Interviewer: This site on KhpA, an RNA-binding protein from Lactobacillaceae, is a greasy helical patch bordered by polar side chains and loops carrying arginine. How does a minibinder cover the hydrocarbon while satisfying the polar rim?

The target is: MSTNQNNRLSVDAVASLIQTLVQPLVSHPDAVSVQAEQGERFMNYSLTVAPDDIGEVIGRHGQVAQAIRTLVYSIRTVDQQKVRLIIVDENK

The 92-residue starting binder is: DENLTEKEIKEIVEEDREEFKVAKKLVKQALKKDKNNILLQMHFSIALEILEEAEKQLEKHKGDPKKQLKLFKKYRKKIYNTDEILEKRLNQ

In silico complex, binder last:
């Protein structure tokens, strides 16, 4: 029972969940990656997708990104760390 | 809320409607794909229940954007508390 098996997820499991939510939305699912990094107040999950797919992940009015955030932010990690989702857009 | 024009309220309501529509789609896809993680299955099943109840209540208040704005805020907060709801069900 050294792993937390209640309703809380490890850092790797949250990253995998974000990939599971995003991969069906994109044309290049193999290019979807999530990198977790400890920040001051949040565990930061940086989502990277193929440049051609960034529009699908954000949505025309940001509604897709907001839906992803709403679902991800509903999940509690071990240690009750707050989760932050960063969608990387290198073309800006 | 108190400082928003009626036009701004209608715009926010339409954005929230699209967010919830996408969130429901994402939850359904996750429930199909990750059938072996029982805690995630239970978590997203509760989130889906909340999204479906929200749809029912929003339909009852069709044509009342101020009420619909409050409903979206209420149900988004419920989604953020899905882990608390799950913990109560597991402890019964």
């Amino acid at each position: 029972m050294s792993t937390n098996q209640n309703n809380r997820l490890s850092v790797d499991a949250v990253a995998s969940l974000i990939q599971t939510l995003v991969q069906p939305l994109v044309s290049h699912p193999d290019a979807v990656s999530v990198q977790a990094e400890q920040g001051e107040r949040f565990m930061n999950y940086s989502l990277t997708v193929a440049p051609d797919d960034i529009g699908e992940v954000i949505g025309r009015h940001g509604q897709v990104a907001q839906a992803i955030r709403t679902l991800v932010y509903s999940i509690r990690t071990v240690d009750q760390q707050k989760v932050r989702l960063i969608i990387v857009d290198e073309n800006k | 809320d108190e400082n928003l024009t009626e036009k701004e309220i209608k715009e926010i309501v339409e954005e929230d409607r699209e967010e919830f529509k996408v969130a429901k789609k994402l939850v359904k896809q996750a429930l199909k794909k990750d059938k072996n993680n029982i805690l995630l299955q239970m978590h997203f099943s509760i989130a889906l229940e909340i999204l479906e109840e929200a749809e029912k209540q929003l339909e009852k208040h069709k044509g009342d954007p101020k009420k619909q704005l409050k409903l979206f805020k209420k149900y988004r907060k419920k989604i953020y508390n899905t882990d608390e709801i799950l913990e109560k069900r597991l402890n019964q």

Designer: It begins with helix 1 across the patch, and helices 2 and 3 reaching toward the loops. All structures and outcomes here are computed, not measured. Mutations are always in the binder, and I mark the residues that belong to the target.

Interviewer: How does the H43L and I79E mutant compare in affinity with the start, our running best?

Designer: It is predicted to fall far short. L43 still touches target I75 but loses histidine's hydrogen bond to target S74. E79 leaves target T70 for a salt bridge with target K82, and the binder shifts position. Either mutation could be responsible, and neither is kept.

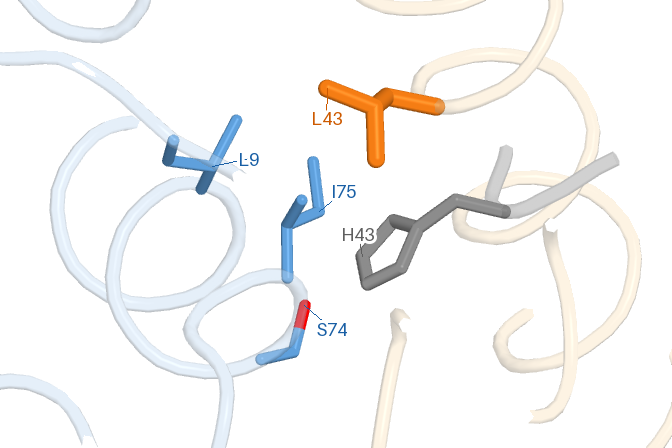
H43L beside target L9, S74 and I75, with the old side chain gray, the new one orange and target residues blue. In every panel, a dashed line is a polar contact in that particular model; some don't hold up in repeat predictions, and the text doesn't count them.

Interviewer: Are K7E and L39E likely to strengthen binding?

Designer: No, the prediction is neutral. Position 7 has no lasting contact with the target either way, and E39 gives up leucine's contact with target N6, which appears dispensable. The start remains the running best.

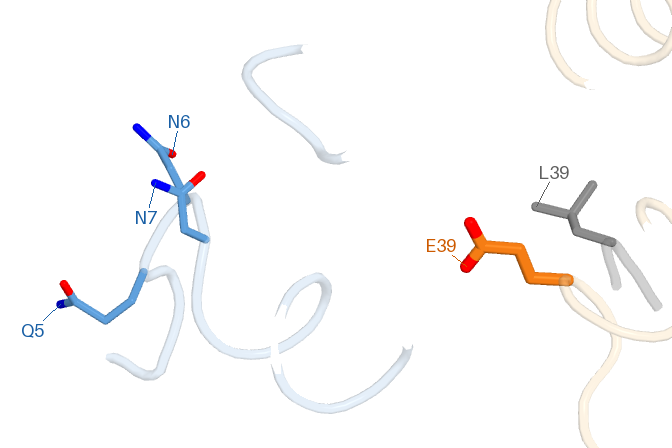
L39E near target Q5, N6 and N7.

Interviewer: What do L39M, Y80L and E84D do to the strength of the complex?

Designer: They strengthen it in the model, and all three carry forward. Where leucine reaches only target N6, the longer, flexible M39 lies along target N6, N7, R8 and L9. L80 preserves tyrosine's contacts with target T70 and Y73. Position 84, previously unengaged, forms a salt bridge with target R76. Both new loop interactions plausibly help, but I cannot divide the credit.

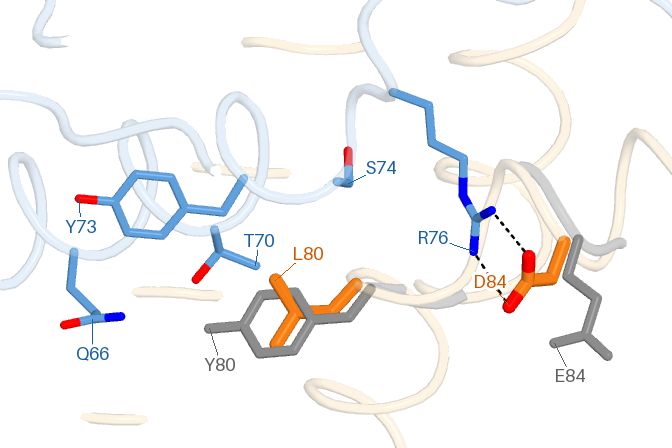
Y80L and E84D with target T70, Y73 and R76.

Interviewer: Will V22M and H43F let the binder engage the target more strongly?

Designer: No, less strongly by prediction, so both are dropped. M22 meets target V64 and A67 just as valine does. F43 only grazes target S74, and its ring cannot replace histidine's hydrogen bond. Binder D83 also loses its bond to the backbone of target R76, so the cost may lie along this polar edge.

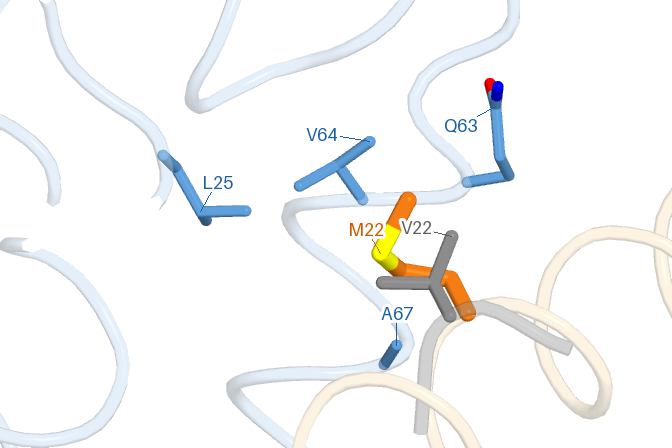
V22M beside target L25, V64 and A67.

Interviewer: If the I79Y and L80W mutant were made, would it lose grip?

Designer: Yes, its predicted grip loosens greatly, and it is discarded. Both positions still touch target T70, but W80 loses target Y73, and binder M39 and L86 lose contacts with target N6 and N7, respectively. Two adjacent large rings may keep helix 3 from seating properly.

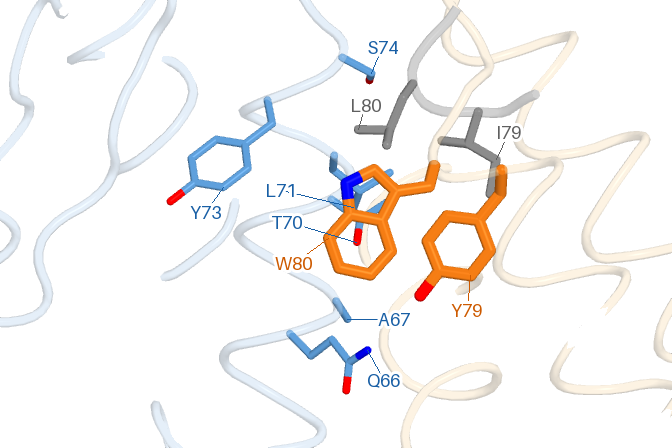
I79Y and L80W near target T70, Y73 and S74.

Interviewer: How does the mutant with E19G, H43F and D83E compare with the running best?

Designer: Its computed affinity is far lower, so nothing changes. Glycine removes the side chain that rests against target Q66 and A67 and hydrogen-bonds to target T70, and it may destabilize the helix. F43 touches target S74 and I75 without histidine's hydrogen bond. E83 trades a bond to target R76's backbone for a salt bridge with that arginine, while binder D84 loses its own.

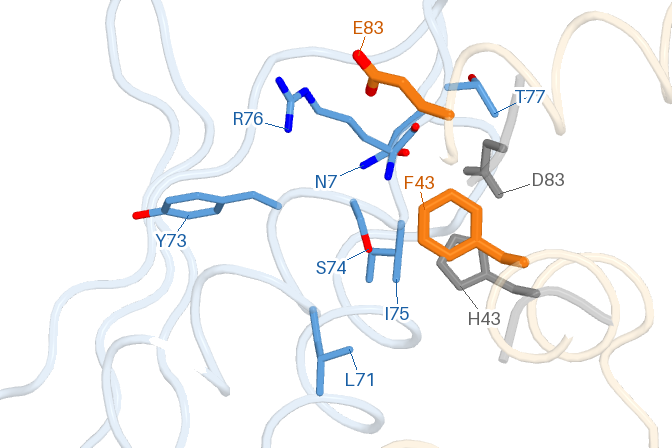
D83E and H43F with target S74, I75 and R76.

Interviewer: Is D83Y with D84E likely to strengthen binding?

Designer: No, it is expected to be neutral, and is not kept. Y83 lies against target R76 without the backbone hydrogen bond, and E84 loses the salt bridge to it. The contacts do not explain why those losses cost so little.

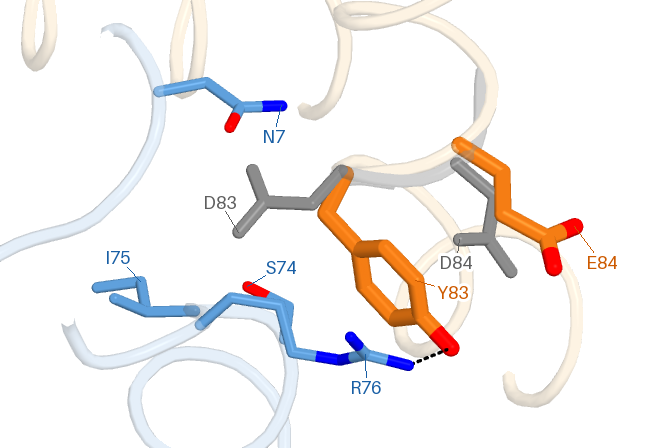
D83Y and D84E near target N7 and R76.

Interviewer: What do E15N and E19Q do to the complex?

Designer: Nothing notable to its predicted strength, so the running best stands. N15 only brushes target H61 and Q63, where glutamate rests on the histidine. Q19 keeps target Q66 but loses target A67 and the hydrogen bond to target T70, suggesting that this bond is not essential.

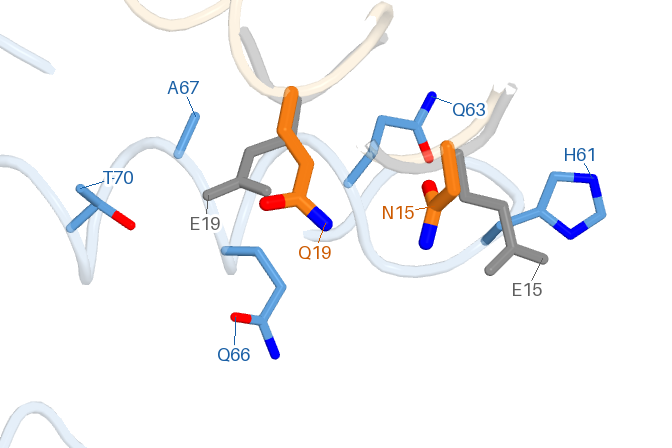
E19Q and E15N with target H61, Q63, Q66 and T70.

Interviewer: Will E15R, E19L and L80V make the binder engage more strongly?

Designer: No, less strongly in the model, and none is retained. R15 moves from target H61 to target Q63, making a backbone hydrogen bond. L19 keeps target Q66 and A67 but cannot hydrogen-bond to target T70. V80 loses target T70 and Y73, perhaps because valine is too short, though its effect is not isolated.

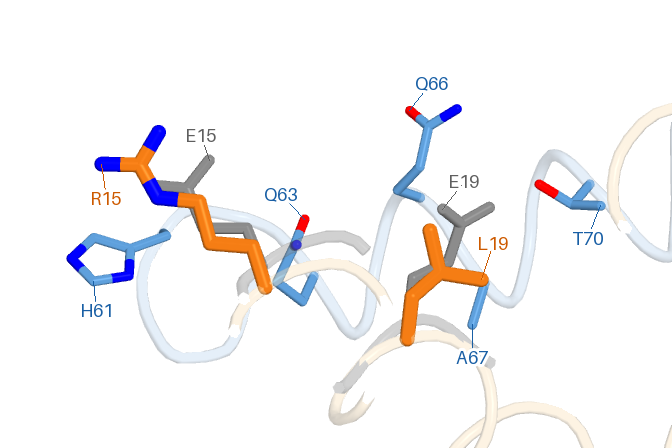
E19L and E15R beside target H61, Q63, Q66 and A67.

Interviewer: Would a mutant carrying L26F, D83N and L86Y lose grip?

Designer: Yes, its modelled grip loosens, so it is set aside. F26 adds target A67 and I68 to leucine's contacts with target L21, L25 and L71, and position 86 stays on target N7. N83 hydrogen-bonds to the target backbone at S74 instead of R76, and binder D84 loses its salt bridge. Touching more residues need not mean fitting better.

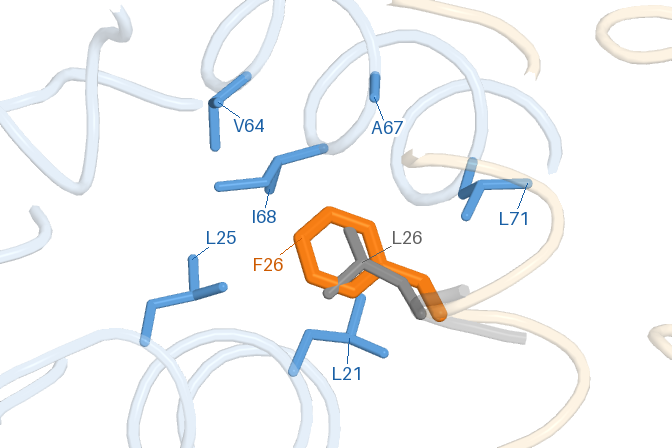
L26F among target L21, L25, A67, I68 and L71.

Interviewer: Where does the E15G, Q29D and F44V mutant stand in affinity?

Designer: It is predicted to fall short of the running best, which stays. G15 loses target H61, D29 loses target P24, and V44 no longer reaches target L17 and L71. Every side chain shrinks, and uncovering hydrophobic surface is a plausible part of the cost.

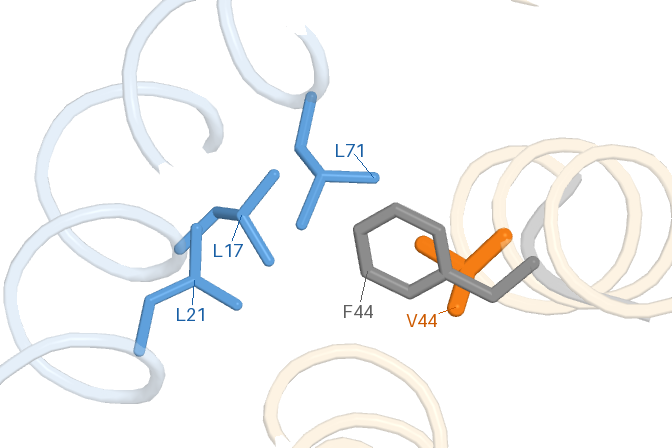
F44V with target L17, L21 and L71.

Interviewer: Are L40G and L86F likely to strengthen binding?

Designer: No, they are predicted to weaken it, and both are dropped. F86 touches target N7 as leucine does. L40 covers target L9 and L17, whereas glycine scarcely reaches the latter. I suspect lost hydrophobic contact or a floppier helix 2.

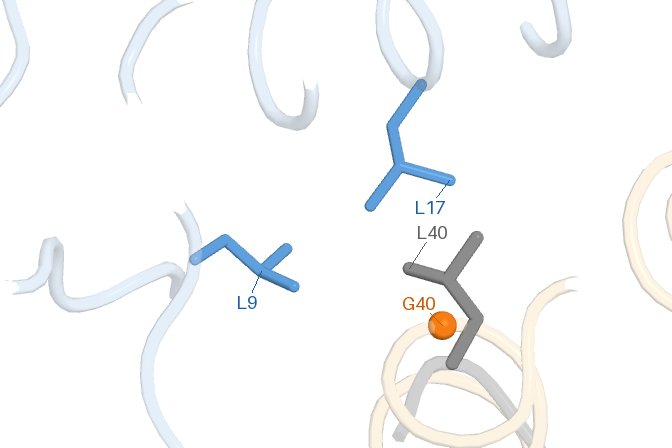
L40G beside target L9 and L17.

Interviewer: What do F44L, I79Q and L80I do to the strength of the complex?

Designer: They weaken it in the prediction and are not kept. L44 retains target L17 but loses target L71, while Q79 stays on target T70. I80 loses target T70 and Y73, and binder H43 loses its bond to target S74. Isoleucine branches closer to the backbone than leucine, so shape may matter at 80 even when size is unchanged.

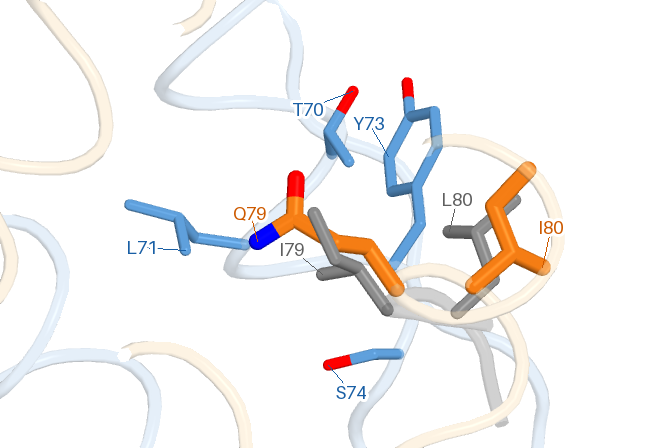
I79Q and L80I near target T70, Y73 and S74.

Interviewer: Will L26F with F44V engage the target more strongly?

Designer: No, the expected binding is weaker, so the running best holds. F26 again adds target A67 and I68, and V44 again loses target L17 and L71. Binder D83 exchanges its bond to target R76's backbone for a salt bridge with target R8. A ring gained at 26 apparently does not replace one lost at 44.

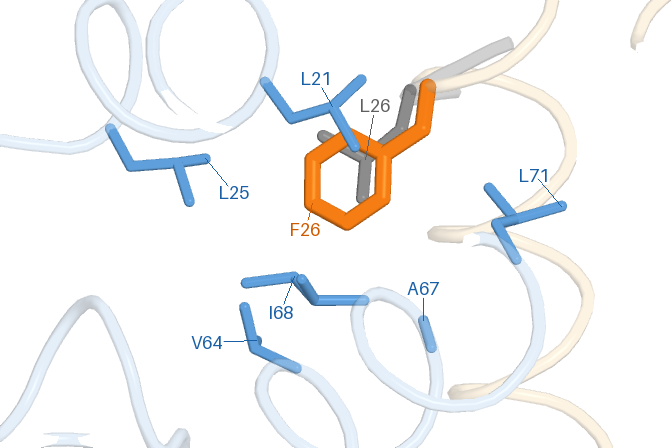
L26F with target L21, L25, A67, I68 and L71.

Interviewer: If the E15L and D83S mutant were made, would it lose grip?

Designer: No, its predicted grip tightens, making it the running best. L15 keeps the contact with target H61, now without a charge. S83 retains aspartate's bond to the backbone of target R76, and adds backbone hydrogen bonds with target S74 and N7. A small hydroxyl may nestle between these loops better than a carboxylate, though L15 could contribute too.

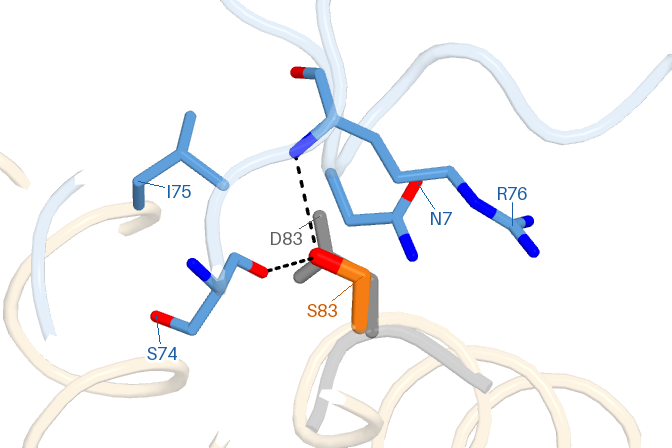
D83S among target N7, S74, I75 and R76.

Interviewer: How does the V22A and Q29S mutant compare with that running best?

Designer: It matches closely in predicted affinity and is not adopted. A22 keeps target V64 but loses target A67, and S29 retains only a glancing contact with target P24. Binder L26 picks up target A67 and binder K33 hydrogen-bonds to target Q23, which may compensate.

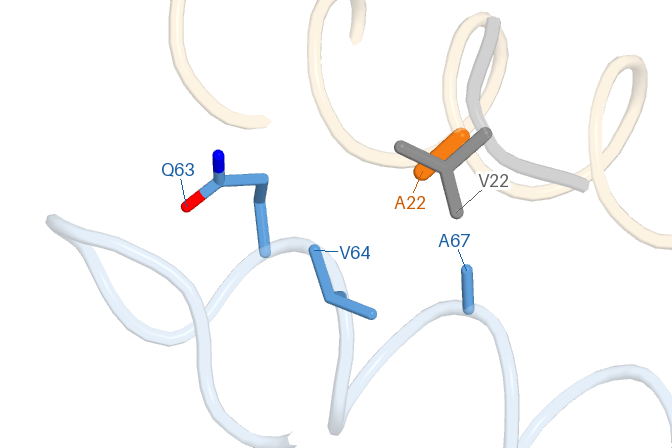
V22A near target Q63, V64 and A67.

Interviewer: Is V22A with A30F likely to strengthen binding?

Designer: Yes, the prediction favors it, and both carry forward. A22 again keeps target V64 while binder L26 takes up target A67. Alanine at 30 hardly reaches target T20 and L21, but phenylalanine settles against both and against target L17. Since V22A is neutral alongside Q29S, the ring covering this hydrophobic surface seems the likelier cause, though it is never tested alone.

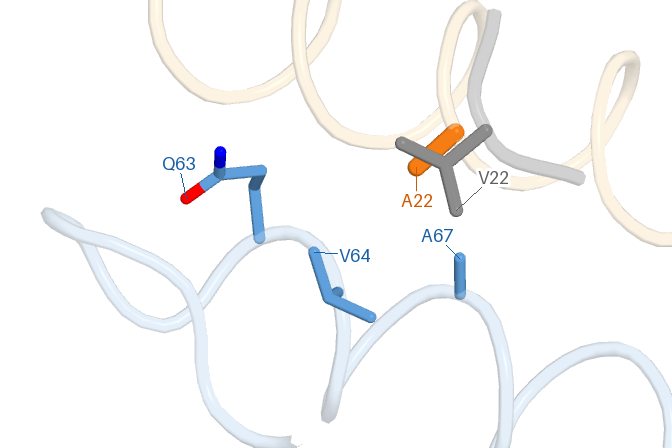
V22A beside target Q63, V64 and A67.

Interviewer: Which design comes out best overall?

Designer: That one, which is predicted to bind far better than the start. It carries E15L, V22A, A30F, L39M, Y80L, D83S and E84D.

Its sequence is: DENLTEKEIKEIVELDREEFKAAKKLVKQFLKKDKNNIMLQMHFSIALEILEEAEKQLEKHKGDPKKQLKLFKKYRKKILNTSDILEKRLNQ

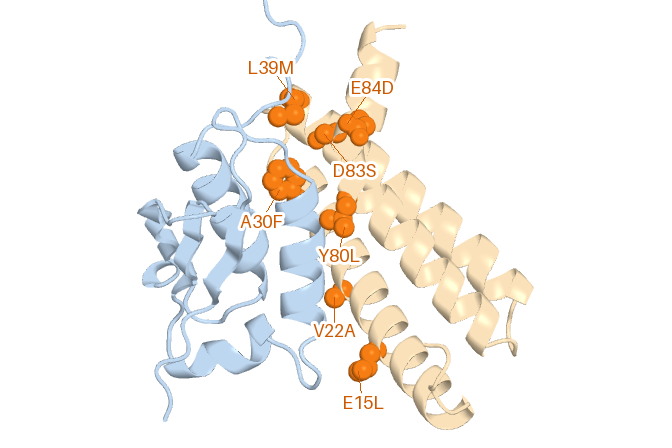
The final complex, with the target pale blue, the binder pale orange and side chains that differ from the start as orange spheres.

Interviewer: So what does this target want from a binder?

Designer: The predictions favor a fitted hydrophobic center, with binder L26, F30 and F44 covering target L17, L21, L25 and L71, and a small residue sufficing at 22. Around it, binder M39 and L40 meet the target's N-terminal loop, I79 rests on target T70, and L80 spans target T70 and Y73. At the rim, they favor L15 against target H61, glutamate or glutamine at 19, H43 bonding to target S74, serine at 83 for the target backbone, and D84 and E87 pairing with target R76.

Because the mutations come in groups, the warnings are inferences. The predictions favor avoiding glycine at contacting helix positions, nonpolar replacements for H43, smaller residues at 44, phenylalanine at 26, valine or isoleucine at 80, and large rings at 79 and 80 together.